Client: The target is a WG repeat-containing protein from Campylobacter. Its site mixes aromatic and aliphatic side chains with acids and arginines, so a binder has to cover greasy surface without stranding charges. How does this 87-residue minibinder cope?

Target: MGFIDKSGNFAIEPRFDEVNHFKEERAVVRVGELWGVIDKSGKFILEPQKFDYIFDEFYGGMLNFRVNRKSGCLDIDGKVAIEPKFDDIYVFEGDATAASVDYKRVFIDKKGRILPISYYFEIED

Starting binder: DSEEEVREAIERLRNYILSKSPELGEKADKLANLLYSIEATVEEVELILNLIEKSKNLKRAVKRGIKLMGMFKRPQDYRRENFGEER

Folding the sequences together gives this model.
């Protein structure tokens, strides 16, 4: 599969077994049993590699993935922004999201740092 | 944590909110129901109660507790698997 421009020509030649739509100028694509990320020119930002799963698009500049039964996130440059050490990570709709680690519920920022839940409350001094 | 211990902790939370502001009954019930539905631990319930007790604005604190705990009820978003054999 590839991508078609407005004139009906391939903007990106069909060489992927599965392709998701572009979001944040990135597309998540499958080649065989592997998943990668491309830019609009069809260049791999993340070379195809194995995941337990990977999400179909970026949310808040973050792409959720799982390897070795642990969840992490890639940034838009295909670099690991959050190391896969969480049991689960929900998508980012802002600067923080819900996650879990060792059966405990936590909130994390985009660097995977655990935020104290008090951060969300207006506490008296 | 036994079911009774969790129930007692959630009731303490609910009763605290009602004792301070009876008009928040529906929100107190919503927060309690969320904590039941996510199977919150006693520790999690007591942490939420403590933060509500320390907050400047009770109504806003209860609403934020509802929002935060509600995040754990959201289904996982879209994902793609390399093989499709795992869960």
């Amino acid at each position: 599969m590839g991508f078609i421009d407005k004139s009906g020509n391939f903007a990106i030649e069909p060489r992927f077994d599965e392709v998701n739509h572009f979001k944040e100028e990135r597309a998540v694509v499958r080649v065989g049993e592997l998943w990668g990320v491309i830019d609009k020119s069809g260049k791999f930002i993340l070379e195809p590699q194995k995941f337990d799963y990977i999400f179909d698009e970026f949310y808040g500049g973050m792409l959720n993935f799982r390897v070795n039964r642990k969840s992490g996130c890639l940034d838009i440059d295909g670099k690991v922004a959050i190391e896969p050490k969480f049991d689960d990570i929900y998508v980012f709709e802002g600067d923080a999201t819900a996650a879990s680690v060792d059966y405990k519920r936590v909130f994390i920022d985009k660097k995977g740092r655990i935020l104290p839940i008090s951060y969300y409350f207006e506490i008296e001094d | 944590d036994s079911e009774e211990e969790v129930r007692e902790a959630i009731e303490r939370l609910r009763n605290y909110i009602l004792s301070k502001s009876p008009e928040l009954g529906e929100k107190a019930d919503k927060l309690a129901n969320l904590l039941y539905s996510i199977e919150a631990t006693v520790e999690e319930v007591e942490l939420i109660l403590n933060l509500i007790e320390k907050s400047k604005n009770l109504k806003r604190a209860v609403k934020r507790g509802i929002k935060l705990m509600g995040m754990f009820k959201r289904p996982q978003d879209y994902r793609r698997e390399n093989f499709g054999e795992e869960r």

Consultant: Every structure and effect here comes from prediction, with no binding measured. Binder helix 3 lies against the target's Ile117 and Phe121, while helix 4 runs past its Phe107, Arg105 and Tyr90.

Client: Do the binder changes Ala40→Gln and Met69→Trp together reduce affinity?

Consultant: Yes, predicted affinity drops sharply. Loop residue Ala40 grazes the target's Arg105, and Met69 in helix 4 rests on its Phe107. With both enlarged, no reliable binding arrangement emerges. Crowding is plausible, but neither change can be singled out. The starting design remains the parent, the best so far.

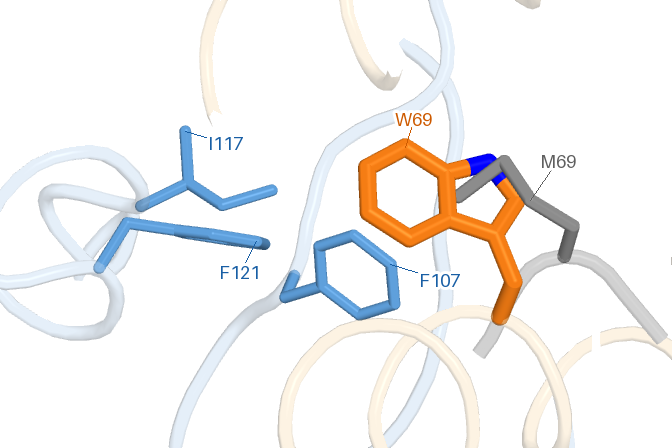
Met69→Trp near target Phe107, Ile117 and Phe121, with the old side chain gray, the new one orange and target residues blue. Here and below, any dashes link polar atoms that lie close in one sampled model; only those that persist from model to model count as bonds in the text.

Client: Will Pro75→Met let the binder engage more strongly?

Consultant: Yes, more strongly in the model. Pro75 in helix 4 has no lasting contact, whereas methionine reaches the target's Asp88, Tyr90, Ala98 and Ala99. It probably fills vacant space, and removing proline may ease the helix. The binder also shifts, losing backbone hydrogen bonds to target Glu122 and Glu124 while its Arg60 and Arg64 bond to the Ile123 backbone. This becomes the parent.

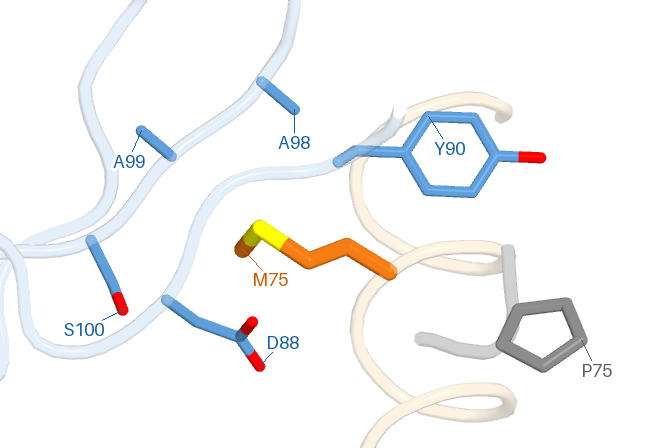
Pro75→Met near target Asp88, Tyr90, Ala98 and Ala99, with the old binder overlaid on the new pose.

Client: Does Ile48→Ser make it stick better?

Consultant: No, predicted binding stays roughly where it was. Ile48 in helix 3 touches the target's Phe121, and the small, polar serine loses that contact, which seems dispensable. The parent stands.

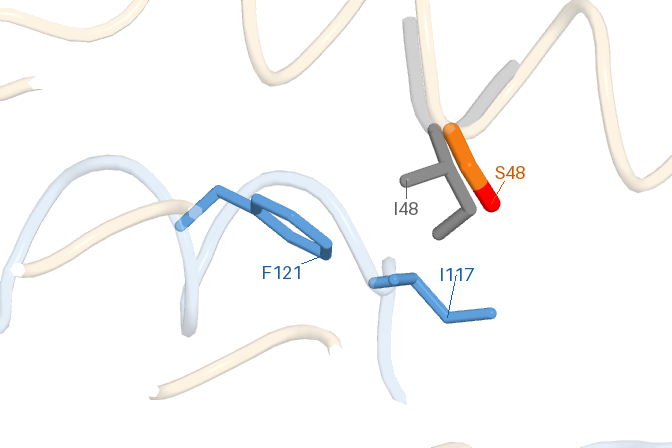
Ile48→Ser beside target Ile117 and Phe121.

Client: Determine whether binding rises after Arg60→Pro.

Consultant: No, it is predicted to stay flat. Proline, early in helix 4, gives up arginine's hydrogen bond to the target's Ile123 backbone. Binder Lys54 and Lys56 regain their backbone bonds to target Glu124 and Glu122, perhaps compensating. The change is not kept.

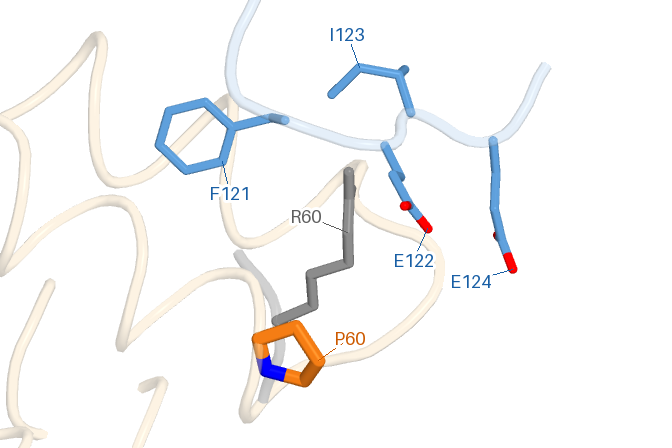
Arg60→Pro near target Phe121, Glu122, Ile123 and Glu124.

Client: Does Arg60→Lys compromise binding relative to the parent?

Consultant: No, it matches the parent in the prediction. Lysine keeps the positive charge and trades the Ile123 bond for a salt bridge with the target's Asp125. That brings no net gain, so arginine stays.

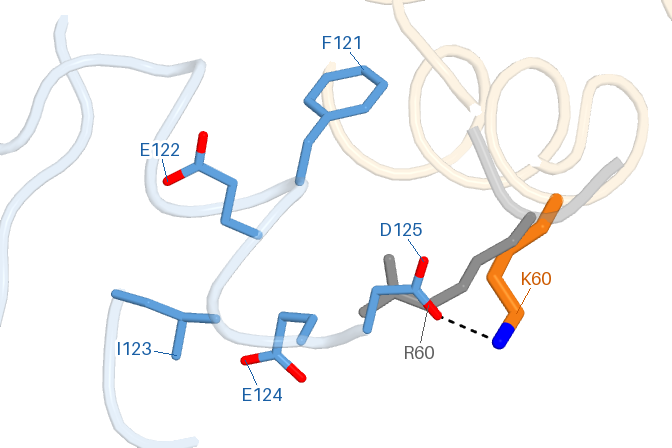
Arg60→Lys near target Glu122, Ile123 and Asp125.

Client: Does Phe72→Met improve binding?

Consultant: No, modelled binding is worse. Phe72 in helix 4 lies against the target's Ala98, Arg105 and Val106. Methionine keeps Arg105 and reaches Phe107 but leaves the other two. A flat, rigid ring probably fills this spot better than a flexible chain, so phenylalanine stays.

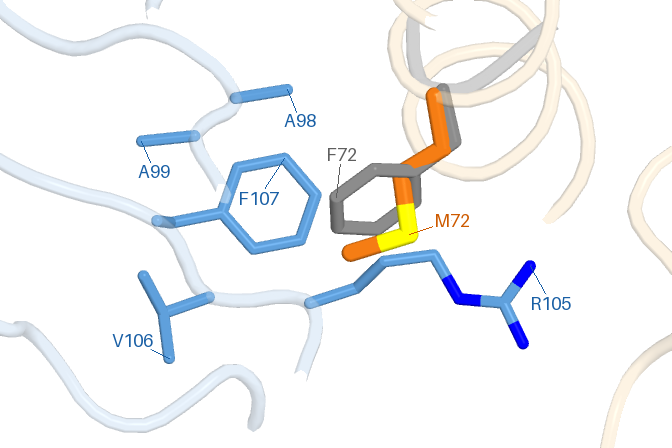
Phe72→Met among target Ala98, Arg105, Val106 and Phe107.

Client: Do Arg64→His and Arg79→Phe reduce affinity?

Consultant: No, computed affinity seems steady. Both sit in helix 4. Arg64 lies along the target's Tyr120, Phe121 and Ile123, while histidine only brushes the aromatic pair. Phe79 gives up a salt bridge to target Asp88 but adds contact with Phe55 and Ile89. Losses and gains may cancel, and neither change is kept.

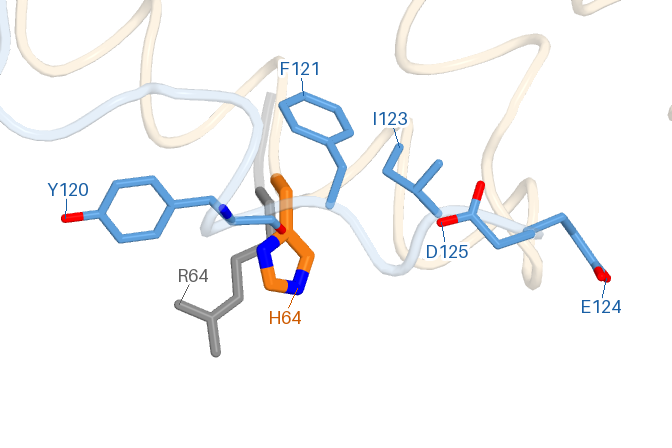
Arg64→His near target Tyr120, Phe121 and Ile123.

Client: Will Gln76→Glu give stronger engagement?

Consultant: Yes, the prediction is stronger. Gln76 in helix 4 hardly reaches the target's Arg105, but glutamate forms a salt bridge with it. The two side chains are similar in size, so the added negative charge is the likely reason. Binder Met75 also gains contact with target Ile89. This is the new parent.

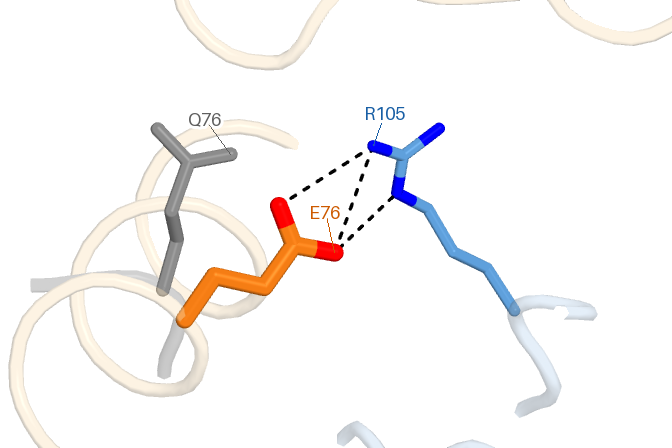
Gln76→Glu beside target Arg105.

Client: Do Arg64→Trp and Arg79→His make it stick better?

Consultant: Yes, predicted binding improves. Trp64 loses arginine's hydrogen bond to the target's Tyr120 backbone, but its broad ring spans Phe107, Tyr120 and Phe121. His79 replaces the salt bridge to target Asp88 with a hydrogen bond and removes a positive charge from beside target Arg66. Better aromatic packing and less repulsion could each help, so the credit cannot be divided. Both changes enter the parent.

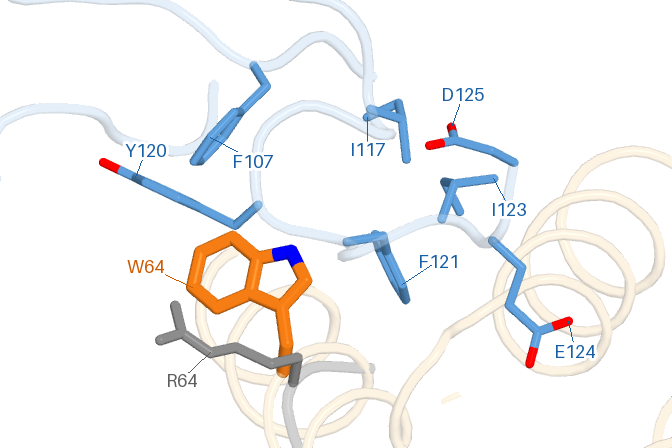
Arg64→Trp near target Phe107, Tyr120 and Phe121.

Client: Determine whether binding rises after Ile38→Leu.

Consultant: No, it stays flat in the model. In helix 2, either isomer lies against the target's Arg105 and hydrogen-bonds to it through the binder backbone. Their branching seems to matter little, and isoleucine stays.

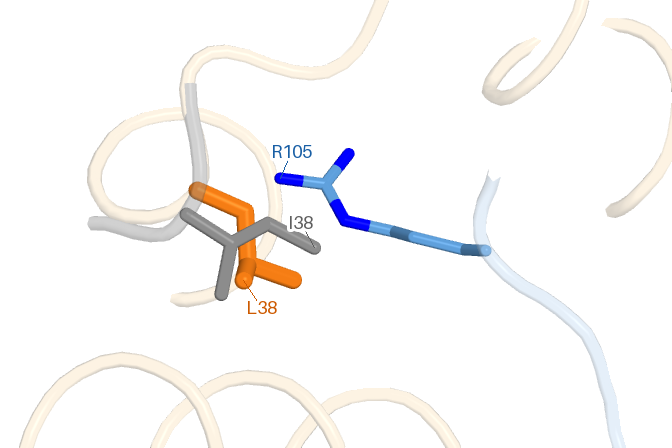
Ile38→Leu beside target Arg105.

Client: Does Ile38→Tyr compromise binding?

Consultant: Yes, it is predicted to. Tyrosine keeps those Arg105 contacts and even adds a hydrogen bond. Binder Met71 loses target Thr97, but that also happens with leucine, so the contacts do not explain the decline. The larger ring may simply fit less well. It is dropped.

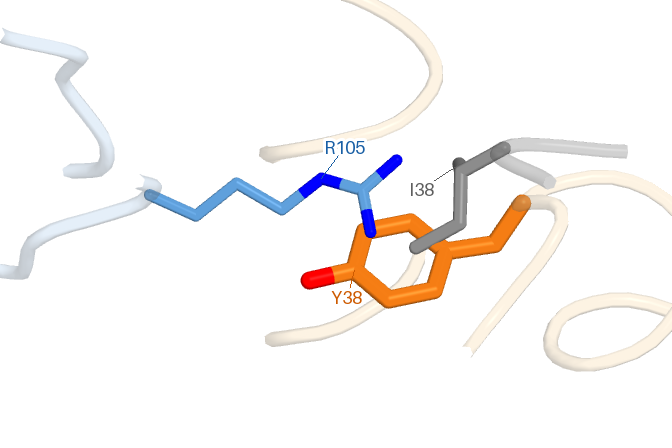
Ile38→Tyr beside target Arg105.

Client: Does Glu39→Ser improve binding?

Consultant: No, the computed effect is roughly neutral. This loop position only skims the target's Arg105 with either side chain, so its charge probably contributes little. The parent is unchanged.

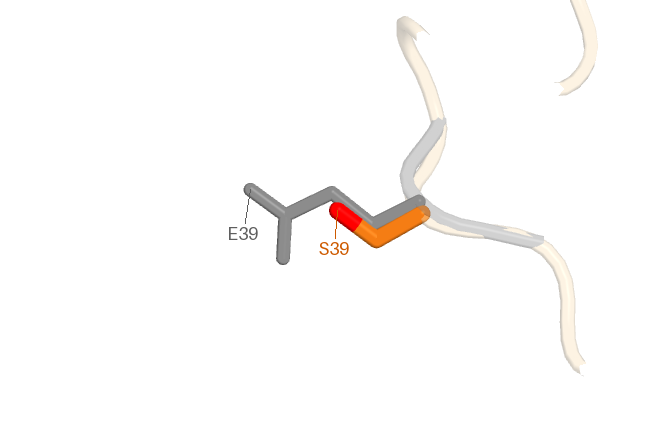
Glu39→Ser, with no target residue close enough to be drawn.

Client: Do Leu51→Gln and Met71→Lys reduce affinity?

Consultant: Yes, predicted affinity decreases. Gln51 in helix 3 still meets the target's Ile117, Ser118 and Phe121, but puts an amide on largely greasy surface. Lys71 in helix 4 keeps target Tyr90, loses Thr97 and introduces a charge. The backbone bonds to target Glu122 and Glu124 also disappear. Either change could be responsible, and both are dropped.

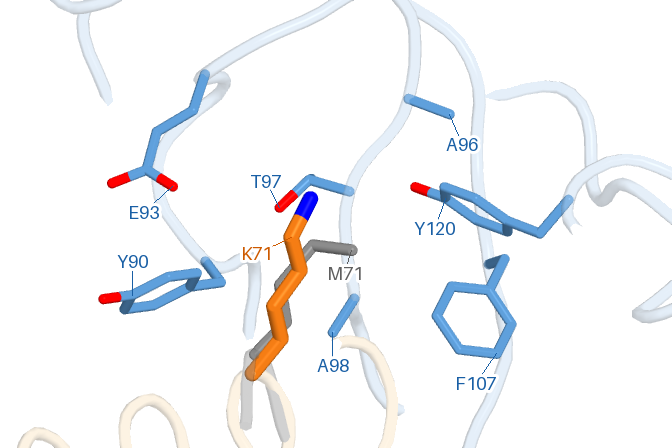
Met71→Lys near target Tyr90, Glu93 and Thr97.

Client: Will Ile52→Ala let it engage more strongly?

Consultant: No, about as strongly in the model. Ile52 in helix 3 is at the fringe of the target's Phe121, and alanine falls short of it. There seems to be little packing to lose. The parent stands.

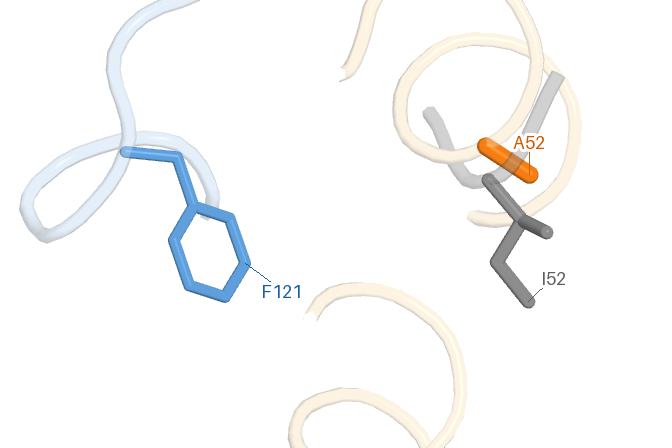
Ile52→Ala near target Phe121.

Client: Does Glu86→Arg make it stick better?

Consultant: No, predicted binding hardly moves. Glu86, in the binder's tail, forms a salt bridge with the target's Arg66 and touches Arg69. Arginine holds neither, but a flexible tail may let it avoid those like charges at little cost. Glutamate stays.

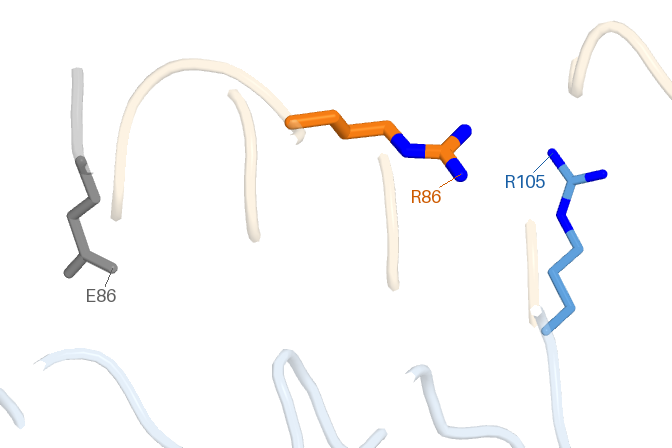
Glu86→Arg with target Arg105 drawn and the old binder overlaid on the new pose.

Client: Determine whether binding rises after Leu47→Ile and Glu76→Phe.

Consultant: No, it is predicted to fall. Isoleucine at 47 in helix 3 mostly loses leucine's hold on the target's Ile117, and Phe76 forfeits the Arg105 salt bridge without finding another partner. The earlier gain from glutamate makes that bridge a likely cause, though Ile47 may contribute. Neither is kept.

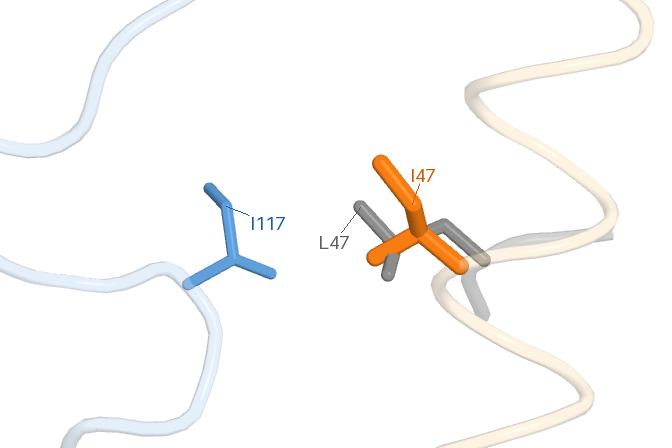
Leu47→Ile beside target Ile117.

Client: Does Arg60→Asn compromise binding?

Consultant: No, the prediction matches the parent. Arg60 now forms a salt bridge with the target's Glu122, which the short, neutral asparagine loses. As with proline and lysine, this position seems to matter little. Arginine stays.

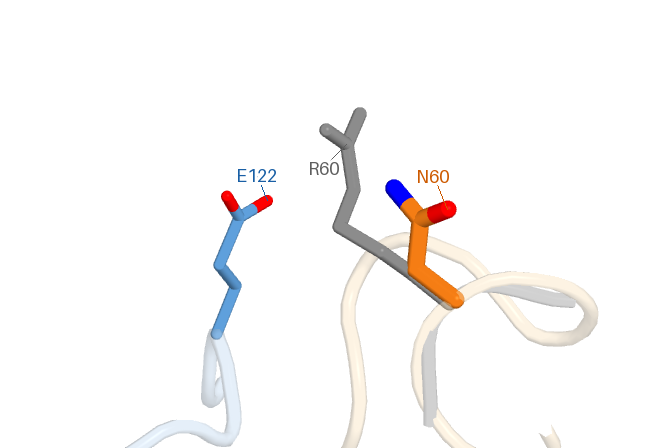
Arg60→Asn near target Glu122.

Client: Do Lys54→Ile and Arg87→Tyr improve binding?

Consultant: No, they are roughly neutral in the model. Ile54 in helix 3 preserves both the contact with target Ile123 and the backbone bond to Glu124, which needs no lysine side chain. At the binder's tip, Tyr87 exchanges a backbone bond to target Arg69 for a hydrogen bond to Asp88, apparently an even trade. Neither is kept.

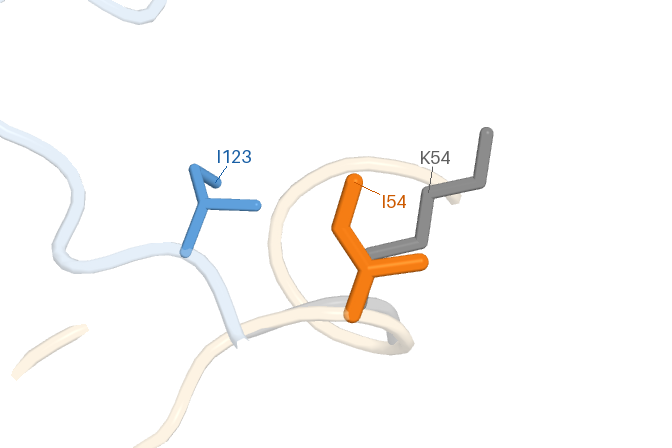
Lys54→Ile beside target Ile123.

Client: Does Met71→Gln reduce affinity?

Consultant: No, computed affinity seems steady. Glutamine keeps the target's Tyr90, loses Thr97 and hydrogen-bonds to the Ala98 backbone. A neutral polar group is tolerated here, so losing Thr97 is unlikely by itself to explain the earlier decline with Gln51 and Lys71. Methionine stays.

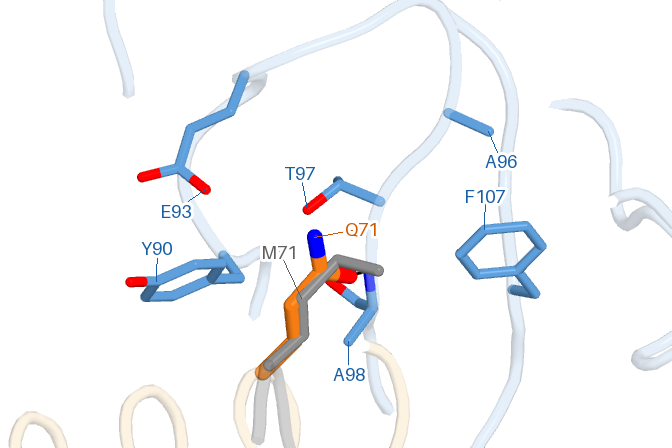
Met71→Gln near target Tyr90, Thr97 and Ala98.

Client: Which design is best overall?

Consultant: The one carrying Arg64→Trp, Pro75→Met, Gln76→Glu and Arg79→His, all in helix 4. It is predicted to bind far better than the start, with a confidently modelled interface.

Final binder: DSEEEVREAIERLRNYILSKSPELGEKADKLANLLYSIEATVEEVELILNLIEKSKNLKRAVKWGIKLMGMFKRMEDYHRENFGEER

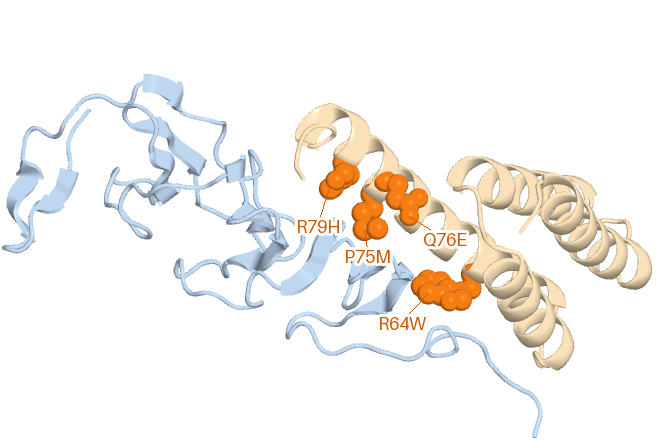
The final complex, with the target pale blue, the binder pale orange and side chains that differ from the start as orange spheres.

Client: What does this target want from a binder?

Consultant: The predictions favor nonpolar packing along helix 4: an aromatic ring at binder position 72 against target Ala98, Arg105 and Val106, and methionine at 75 beside Tyr90 and Ala99. They favor an acid at 76 for target Arg105. Tryptophan at 64, over target Phe107, Tyr120 and Phe121, and histidine at 79, beside Asp88, are supported as a pair. Binder leucines 47, 51 and 68 cover the patch around target Ile117, though none is tested alone. Position 38 suits isoleucine or leucine, and 71 accepts methionine or glutamine. Positions 39, 48, 52, 60 and 86 tolerate the substitutions tried.

The predictions argue against methionine at 72, tyrosine at 38, and the pairs Gln51 with Lys71, Ile47 with Phe76, and especially Gln40 with Trp69. An extra hydrogen bond or a salt bridge at the rim does not guarantee a predicted gain.